User: The site on this CesT family type III secretion system chaperone from Aeromonas mixes hydrophobic and polar side chains on its strands with acidic residues in nearby loops. How can a nanobody cover that surface while satisfying the polar groups it takes out of water?

Target sequence: MNLYTTRLGELAAHLDIGTIDQDETGHACLTLDKLWAIHLAPLDGESLVMFLRAGVLGGEAQARELLQDNLFSPEPGTIRVALGQDNHLILWCQLSLAKAEAPQLQRALQQLVAKAVMLASETGERPRGDSVPSLRV

Starting nanobody: QVQLQESGGGLVQAGGSLRLSCTTSGFTINDLIVSWFRQAPGEEREFVGSIIAFIDDIRYADSVKGRFTISRDNAKNTFYLQMNSLKTEDTAVYYCAARTLYGNKLYWGQGTQVTVSS

Modelled complex:
């Protein structure tokens, strides 16, 4: 049993759900709150990725904000945002298999869903910032 | 109703090429995770490759890496398996299977025969 399979088993036990079934490539899917399909897959034998397909990109203002928020972070499991093949936002994070014990995996799941919920509550495109403050001479 | 239909099988000489198609209906193509399997007589069904359509994540079994390529055409609701450098060992019935991002049900095609002659 490889480490990825072990981590999925530990996560399933930690979440008190049956098993997390994976396909022939290691891909697995969890449904949370009956709304969010969260995907897990191994990467290169040393890490895994968690990701979900969120809502459609709302427009240029949101795109700029999301790119600004996508800067590097020292925290493991930082949620990144990408654009999928169908103009849906893809939320994802990468975790080291050596360090991804069940509590860390659960935290990553929670953060992923929290970001997805936050993006879903935002209305469509919003104006780019407020008016430039007027200069008082 | 969700349906999958494979096509493009046939007889080909070793070293040749063949392209299989998996035409889908009843889904938006980017909602699908599609896998290719093959089964030779008297053998268990063998994984060939898969695609997670909405991110184009494509993975292959070791036995076909470098020889087979998965692609898709959204306008035709079709996934492809391009098979190059075919060997007699590639002789099998090839199946596509799909599931959605939102469910666990796996839908199967009827299969298409590929025969590689020496």
């Amino acid at each position: 049993m490889n480490l990825y399979t072990t981590r999925l088993g530990e996560l399933a036990a930690h979440l008190d759900i049956g098993t997390i079934d994976q396909d022939e490539t290691g891909h697995a899917c969890l449904t949370l709150d009956k709304l969010w399909a969260i995907h897990l897959a191994p990467l290169d034998g040393e890490s895994l990725v968690m990701f979900l397909r969120a809502g459609v990109l709302g427009g240029e203002a949101q795109a700029r904000e999301l790119l600004q928020d996508n800067l590097f972070s020292p925290e493991p499991g930082t949620i990144r945002v990408a654009l999928g093949q169908d103009n849906h936002l893809i939320l994802w994070c990468q975790l080291s298999l050596a360090k991804a014990e069940a509590p860390q995996l659960q935290r990553a799941l929670q953060q992923l869903v929290a970001k997805a919920v936050m993006l879903a509550s935002e209305t469509g495109e919003r104006p780019r910032g407020d008016s430039v403050p007027s200069l008082r001479v | 109703q969700v349906q999958l239909q494979e096509s493009g099988g046939g007889l080909v000489q070793a070293g040749g090429s063949l392209r299989l198609s998996c035409t889908t209906s009843g889904f938006t193509i980017n909602d699908l995770i599609v896998s290719w399997f093959r089964q030779a007589p008297g053998e268990e069904r063998e994984f060939v490759g898969s695609i997670i359509a909405f991110i184009d994540d494509i993975r292959y079994a070791d036995s076909v890496k470098g020889r087979f390529t998965i692609s898709r055409d959204n306008a035709k609701n079709t996934f492809y398996l391009q098979m190059n450098s075919l060997k007699t060992e590639d002789t099998a019935v090839y199946y596509c299977a799909a599931r959605t991002l939102y469910g666990n049900k796996l839908y199967w095609g009827q299969g298409t025969q590929v025969t590689v002659s020496s």

Expert: We can compare variants, each made from and judged against the best design so far. All structures and binding effects here are a prediction model's plausible guesses, not measurements. Mutations are always in the nanobody, and I label the target's residues as such.

User: What do N30→K and Y102→D do together?

Expert: N30 in CDR1 rests against target D86, and Y102 in CDR3 hydrogen-bonds to target R53. The pair is predicted to be deleterious. K30 keeps its contact and hydrogen-bonds to target H88, but sits near the positive target R53. D102 has no stable partner, while F54 gains contact with target H39. Charge repulsion or the lost tyrosine bond could be responsible.

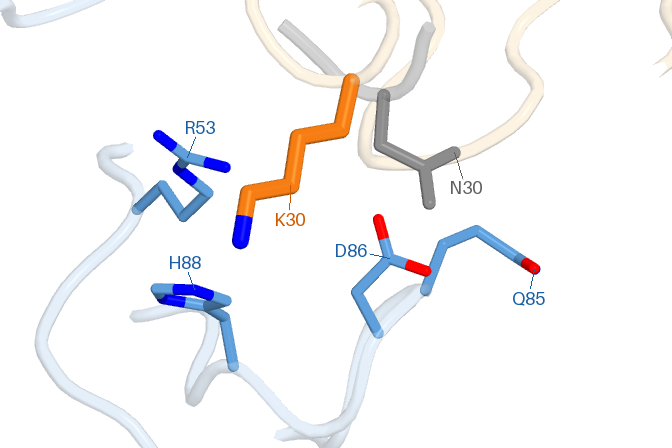
N30→K beside target R53, D86 and H88, with the old side chain gray, the new one orange and target residues blue. Here and below, any dashes link polar atoms that lie close in one sampled model; only those that persist from model to model count as bonds in the text.

User: What about S50→I?

Expert: S50 in CDR2 only grazes target T25. The mutation brings a large predicted loss, and the nanobody cannot be placed reliably. A branched, nonpolar side chain may fit poorly beside this polar loop.

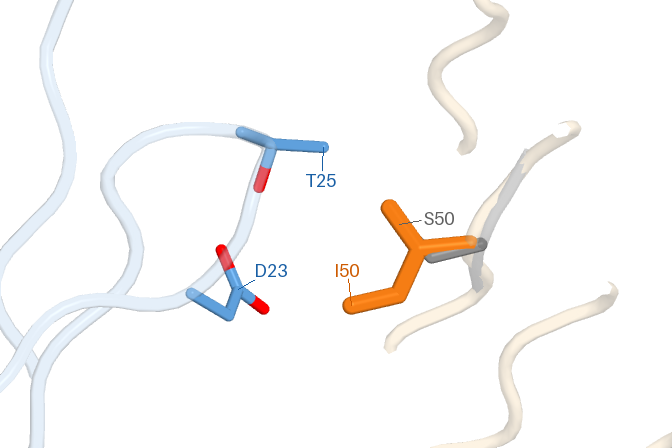
S50→I overlaid on the earlier pose, near target D23 and T25.

User: And D56→N?

Expert: D56 in CDR2 lies against target Q85. Predicted affinity is higher, so N56 is carried forward. The contact itself is unchanged and does not explain the gain, though shedding a negative charge may help against an acidic site.

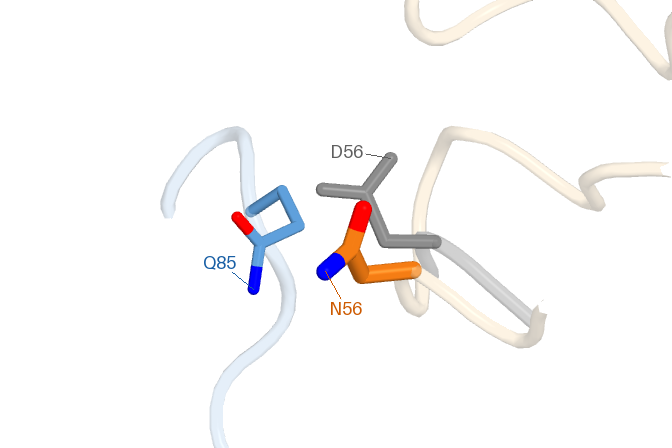
D56→N next to target Q85.

User: How does R99→D with N104→P fare?

Expert: In CDR3, R99 forms a salt bridge with target D23 and a hydrogen bond with target H27, while N104 brushes target V137. This step is predicted to be strongly deleterious, leaving no dependable pose. Aspartate probably repels the arginine's acidic partner, and proline may also distort the loop.

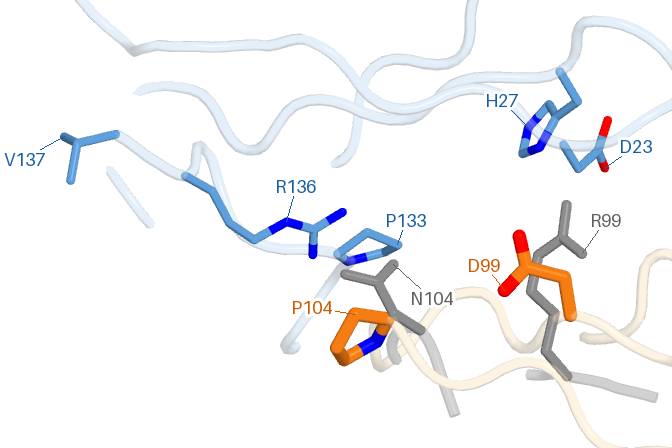
R99→D and N104→P with target D23, H27 and V137.

User: What happens with R59→E?

Expert: R59 in CDR2 leans on target T25 and hydrogen-bonds to the backbone of target P42. Predicted affinity is far lower, and the arrangement of the complex becomes uncertain. Glutamate cannot donate that hydrogen bond and brings negative charge toward an acidic loop, both plausible costs.

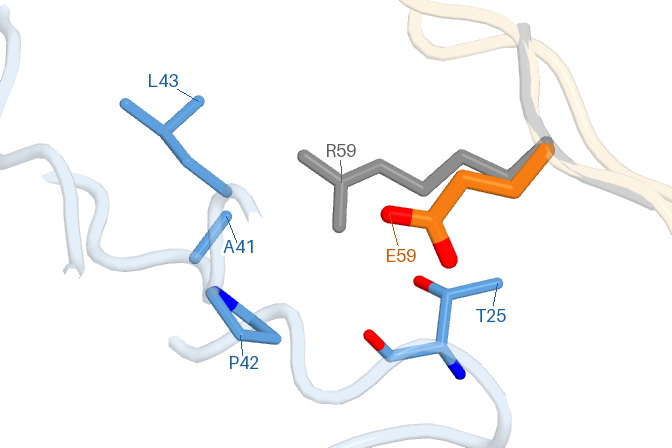
R59→E overlaid on the earlier pose, near target T25 and P42.

User: Suppose the step is F54→Y plus L101→I.

Expert: F54 in CDR2 nestles among target H39, F51, R53 and I90, its backbone hydrogen-bonded to that of target Q85. L101 in CDR3 also meets target H39. The result is a large predicted loss. Y54 keeps the backbone bond but loses target H39 and F51, and I101 shifts to target R53. Y102 gains a hydrogen bond to that arginine, while R99 loses its salt bridge. The added hydroxyl may suit the pocket poorly, but either mutation could be responsible.

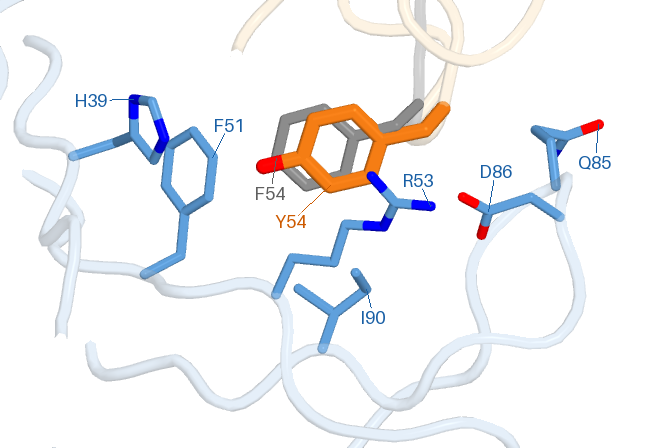
F54→Y among target H39, F51, R53, Q85 and I90.

User: What does I55→M do?

Expert: I55 in CDR2 sits on the hydrophobic target residues F51 and I90. Methionine is predicted to be highly deleterious, with no trustworthy placement of the binder. Its longer, more flexible chain may fit this patch less snugly.

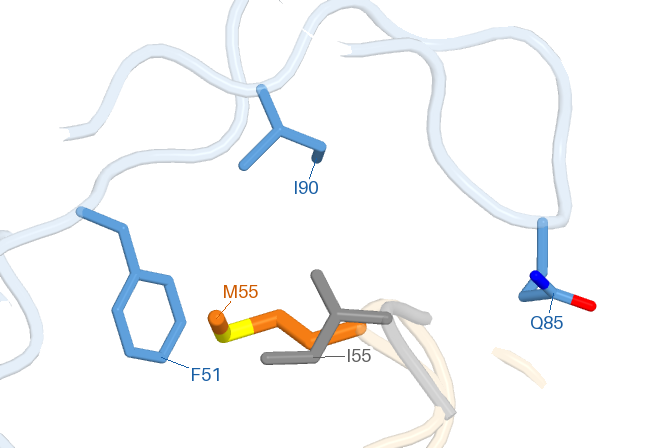
I55→M overlaid on the earlier pose, by target F51 and I90.

User: And I52→V together with Y102→N?

Expert: I52 in CDR2 contacts target H27, and in the best design so far Y102 lies against target P133. The pair is predicted to be neutral and is not kept. V52 makes no lasting contact, and N102 just skims target A37 and S131. Neither original contact seems essential.

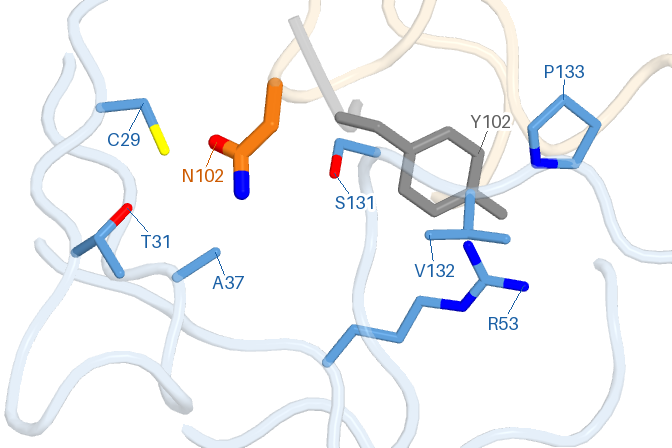
Y102→N near target A37, S131 and P133.

User: Where does I55→L rank?

Expert: I55 again starts against target F51 and I90. Predicted affinity is far lower, and no clear pose emerges. Leucine matches isoleucine in size but branches farther from the backbone. Taken with methionine, this suggests that the patch needs a particular shape as well as a hydrophobic side chain.

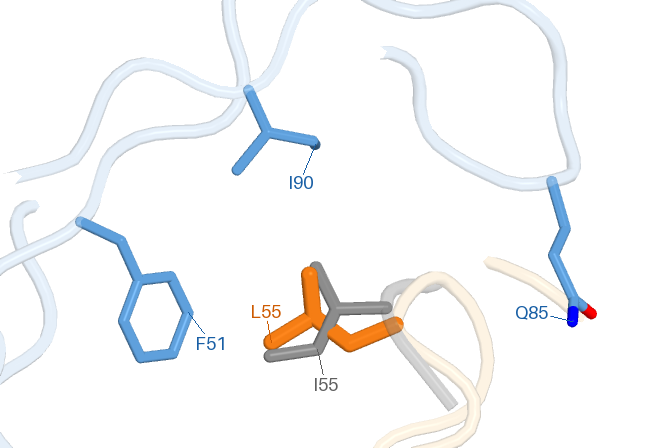
I55→L by target F51, Q85 and I90.

User: How about I52→L with G103→F?

Expert: I52 lies on target H27, while G103 in CDR3 has no consistent partner. Predicted affinity is about the same, so the best design so far stands. L52 preserves the histidine contact, and F103 only grazes target C29, probably burying too little surface to matter.

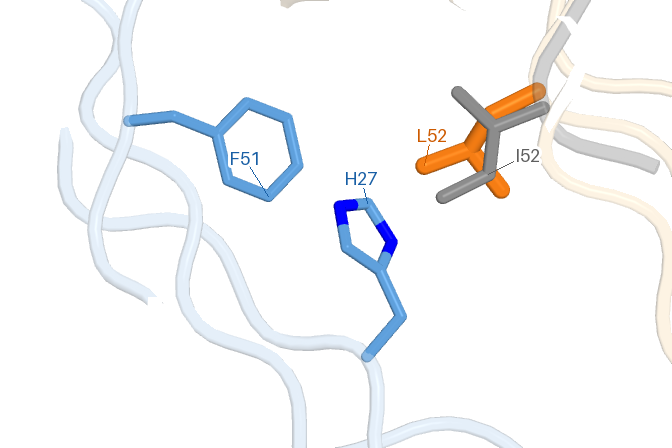
I52→L beside target H27 and F51.

User: What comes of L101→S?

Expert: L101 rests on target H39. Serine is predicted to be beneficial and joins N56 in the design. It lightly touches target C29, A37, H39 and R53. A small polar residue may sit more comfortably in these partly polar surroundings, although no new bond accounts for the gain.

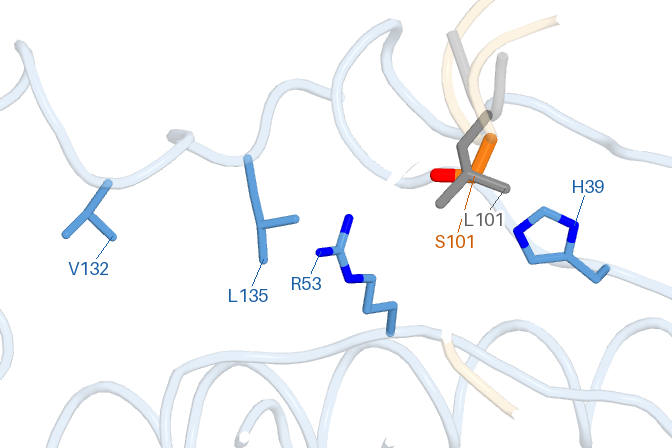
L101→S near target H39 and R53.

User: And R99→S?

Expert: In the current design, R99 hydrogen-bonds to target H27. There is a predicted loss, so arginine stays. S99 finds no lasting partner, presumably because it is too short to reach.

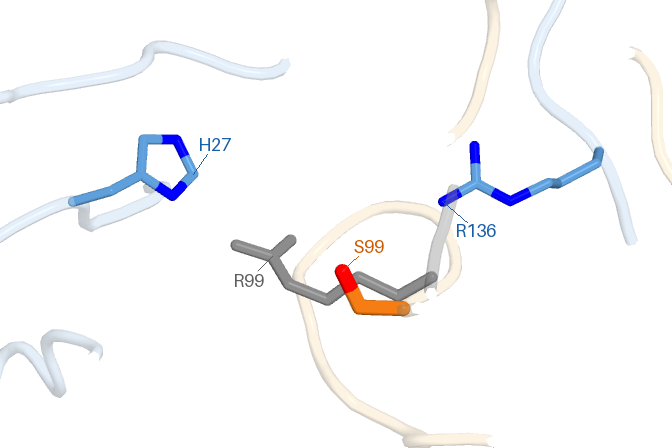
R99→S with target H27 and R136.

User: What do S101→T and Y102→W do?

Expert: S101 has its light contacts with target C29, A37, H39 and R53, and Y102 now just brushes target A37. This step gives a predicted gain, and both mutations are kept. T101 touches the same neighbours as serine, while W102 settles against target V132. The larger ring plausibly buries more surface, but threonine could contribute too.

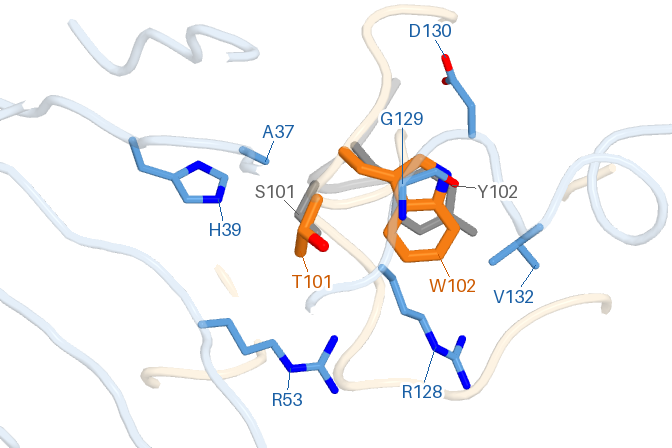
S101→T and Y102→W among target A37, H39, R53 and V132.

User: How does I33→L combined with R99→D turn out?

Expert: I33 in CDR1 scarcely reaches target H27, while R99 hydrogen-bonds to that histidine and pairs with target D23. Predicted affinity is much lower. L33 makes fuller contact with the histidine, but D99 has no stable partner. Every replacement of R99 so far accompanies a predicted loss, suggesting that its reach and charge matter.

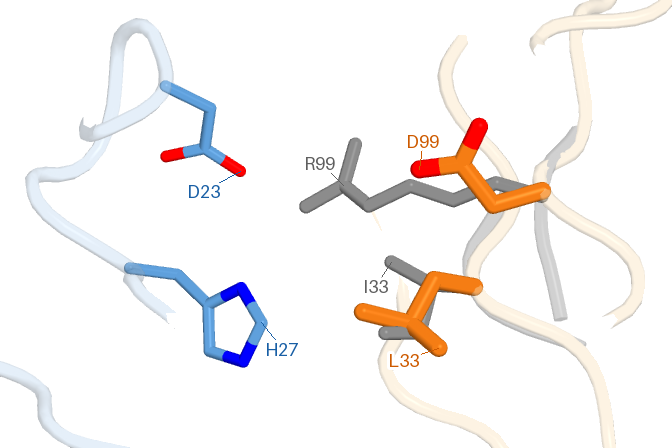
I33→L and R99→D by target D23 and H27.

User: What about R59→T?

Expert: R59 still spans target T25 and the backbone of target P42. A large predicted loss follows, without a reliable pose. Since uncharged threonine and glutamate both fare poorly, losing arginine's long hydrogen-bonding side chain is a likelier explanation than repulsion alone.

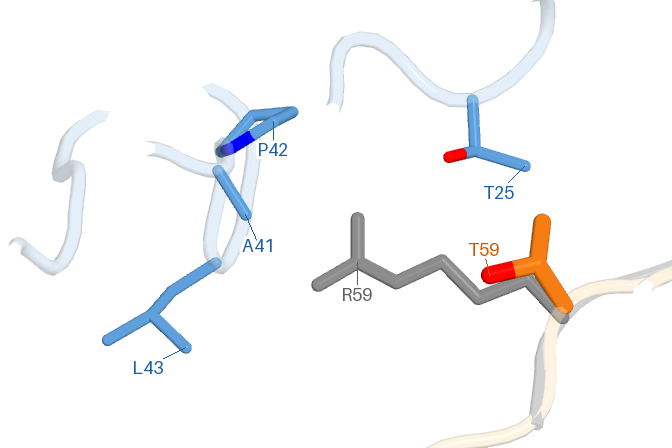
R59→T overlaid on the earlier pose, near target T25 and P42.

User: Suppose S50→R comes with N104→M.

Expert: S50 just skims target T25, and N104 now has no regular partner. The pair is predicted to be beneficial, and both are carried forward. R50 forms a salt bridge with target D23 and lies along target T25, hydrogen-bonding to it. M104 rests on target Q22 and D23. Arginine may complement this acidic loop as isoleucine cannot, while methionine covers more of it, but their contributions cannot be separated here.

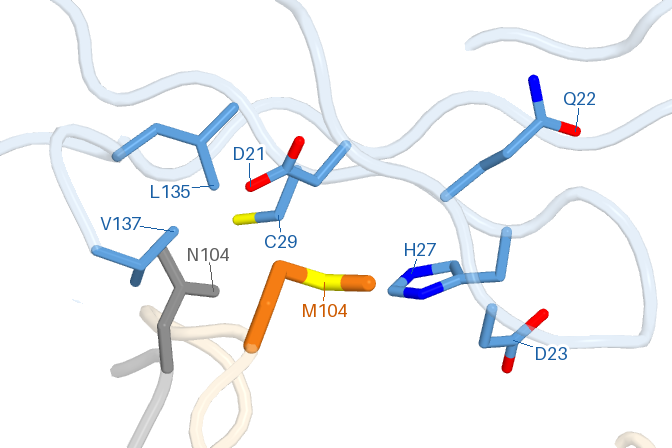
N104→M near target D21, Q22 and D23.

User: What do W102→Y and M104→N do?

Expert: W102 lies against target D130 and V132, and M104 against target Q22 and D23. Predicted affinity is lower, so neither mutation is kept. Y102 only brushes tryptophan's partners, N104 makes no sustained contact, and R99 loses its salt bridge with target D23. Since R50 is still present, at least one of the two larger side chains appears to contribute.

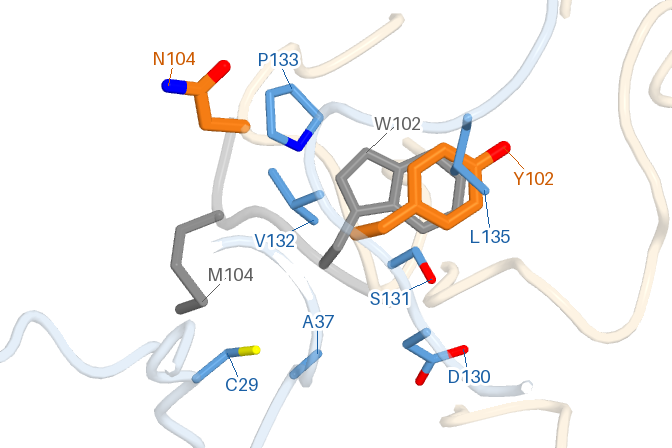
W102→Y and M104→N with target D130, V132 and P133.

User: Which design ranks highest overall?

Expert: The one carrying S50→R, D56→N, L101→T, Y102→W and N104→M. Its predicted affinity is far higher than that of the starting nanobody, and its interface is modelled with confidence.

Its sequence: QVQLQESGGGLVQAGGSLRLSCTTSGFTINDLIVSWFRQAPGEEREFVGRIIAFINDIRYADSVKGRFTISRDNAKNTFYLQMNSLKTEDTAVYYCAARTTWGMKLYWGQGTQVTVSS

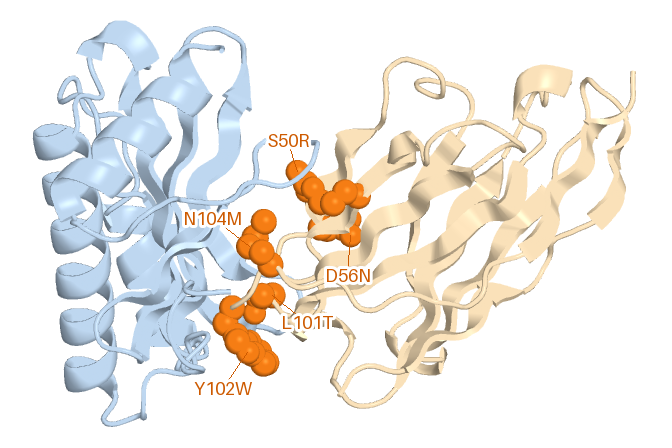
The whole complex, with the target pale blue, the nanobody pale orange and the side chains that differ from the start as orange spheres.

User: So what does this target want from a binder?

Expert: The predictions favor a closely fitted hydrophobic core, with F54 and I55 against target F51 and I90. They also favor arginines around the target's acidic loop: R59 reaching target T25 and the P42 backbone, R99 engaging target D23 and H27, and probably R50 beside target D23. Asparagine is preferred to aspartate at 56, and a small hydroxyl-bearing residue suits 101, where threonine hydrogen-bonds to target D130 in the final complex. Large, mostly nonpolar side chains at 102 and 104 are favored as a pair, while 52 seems to accept other aliphatic residues.

The predictions argue against acidic or short residues at 59 and 99, isoleucine at 50, and even conservative replacements at 55. Tyrosine at 54 is suspect too, though it appears only alongside another mutation.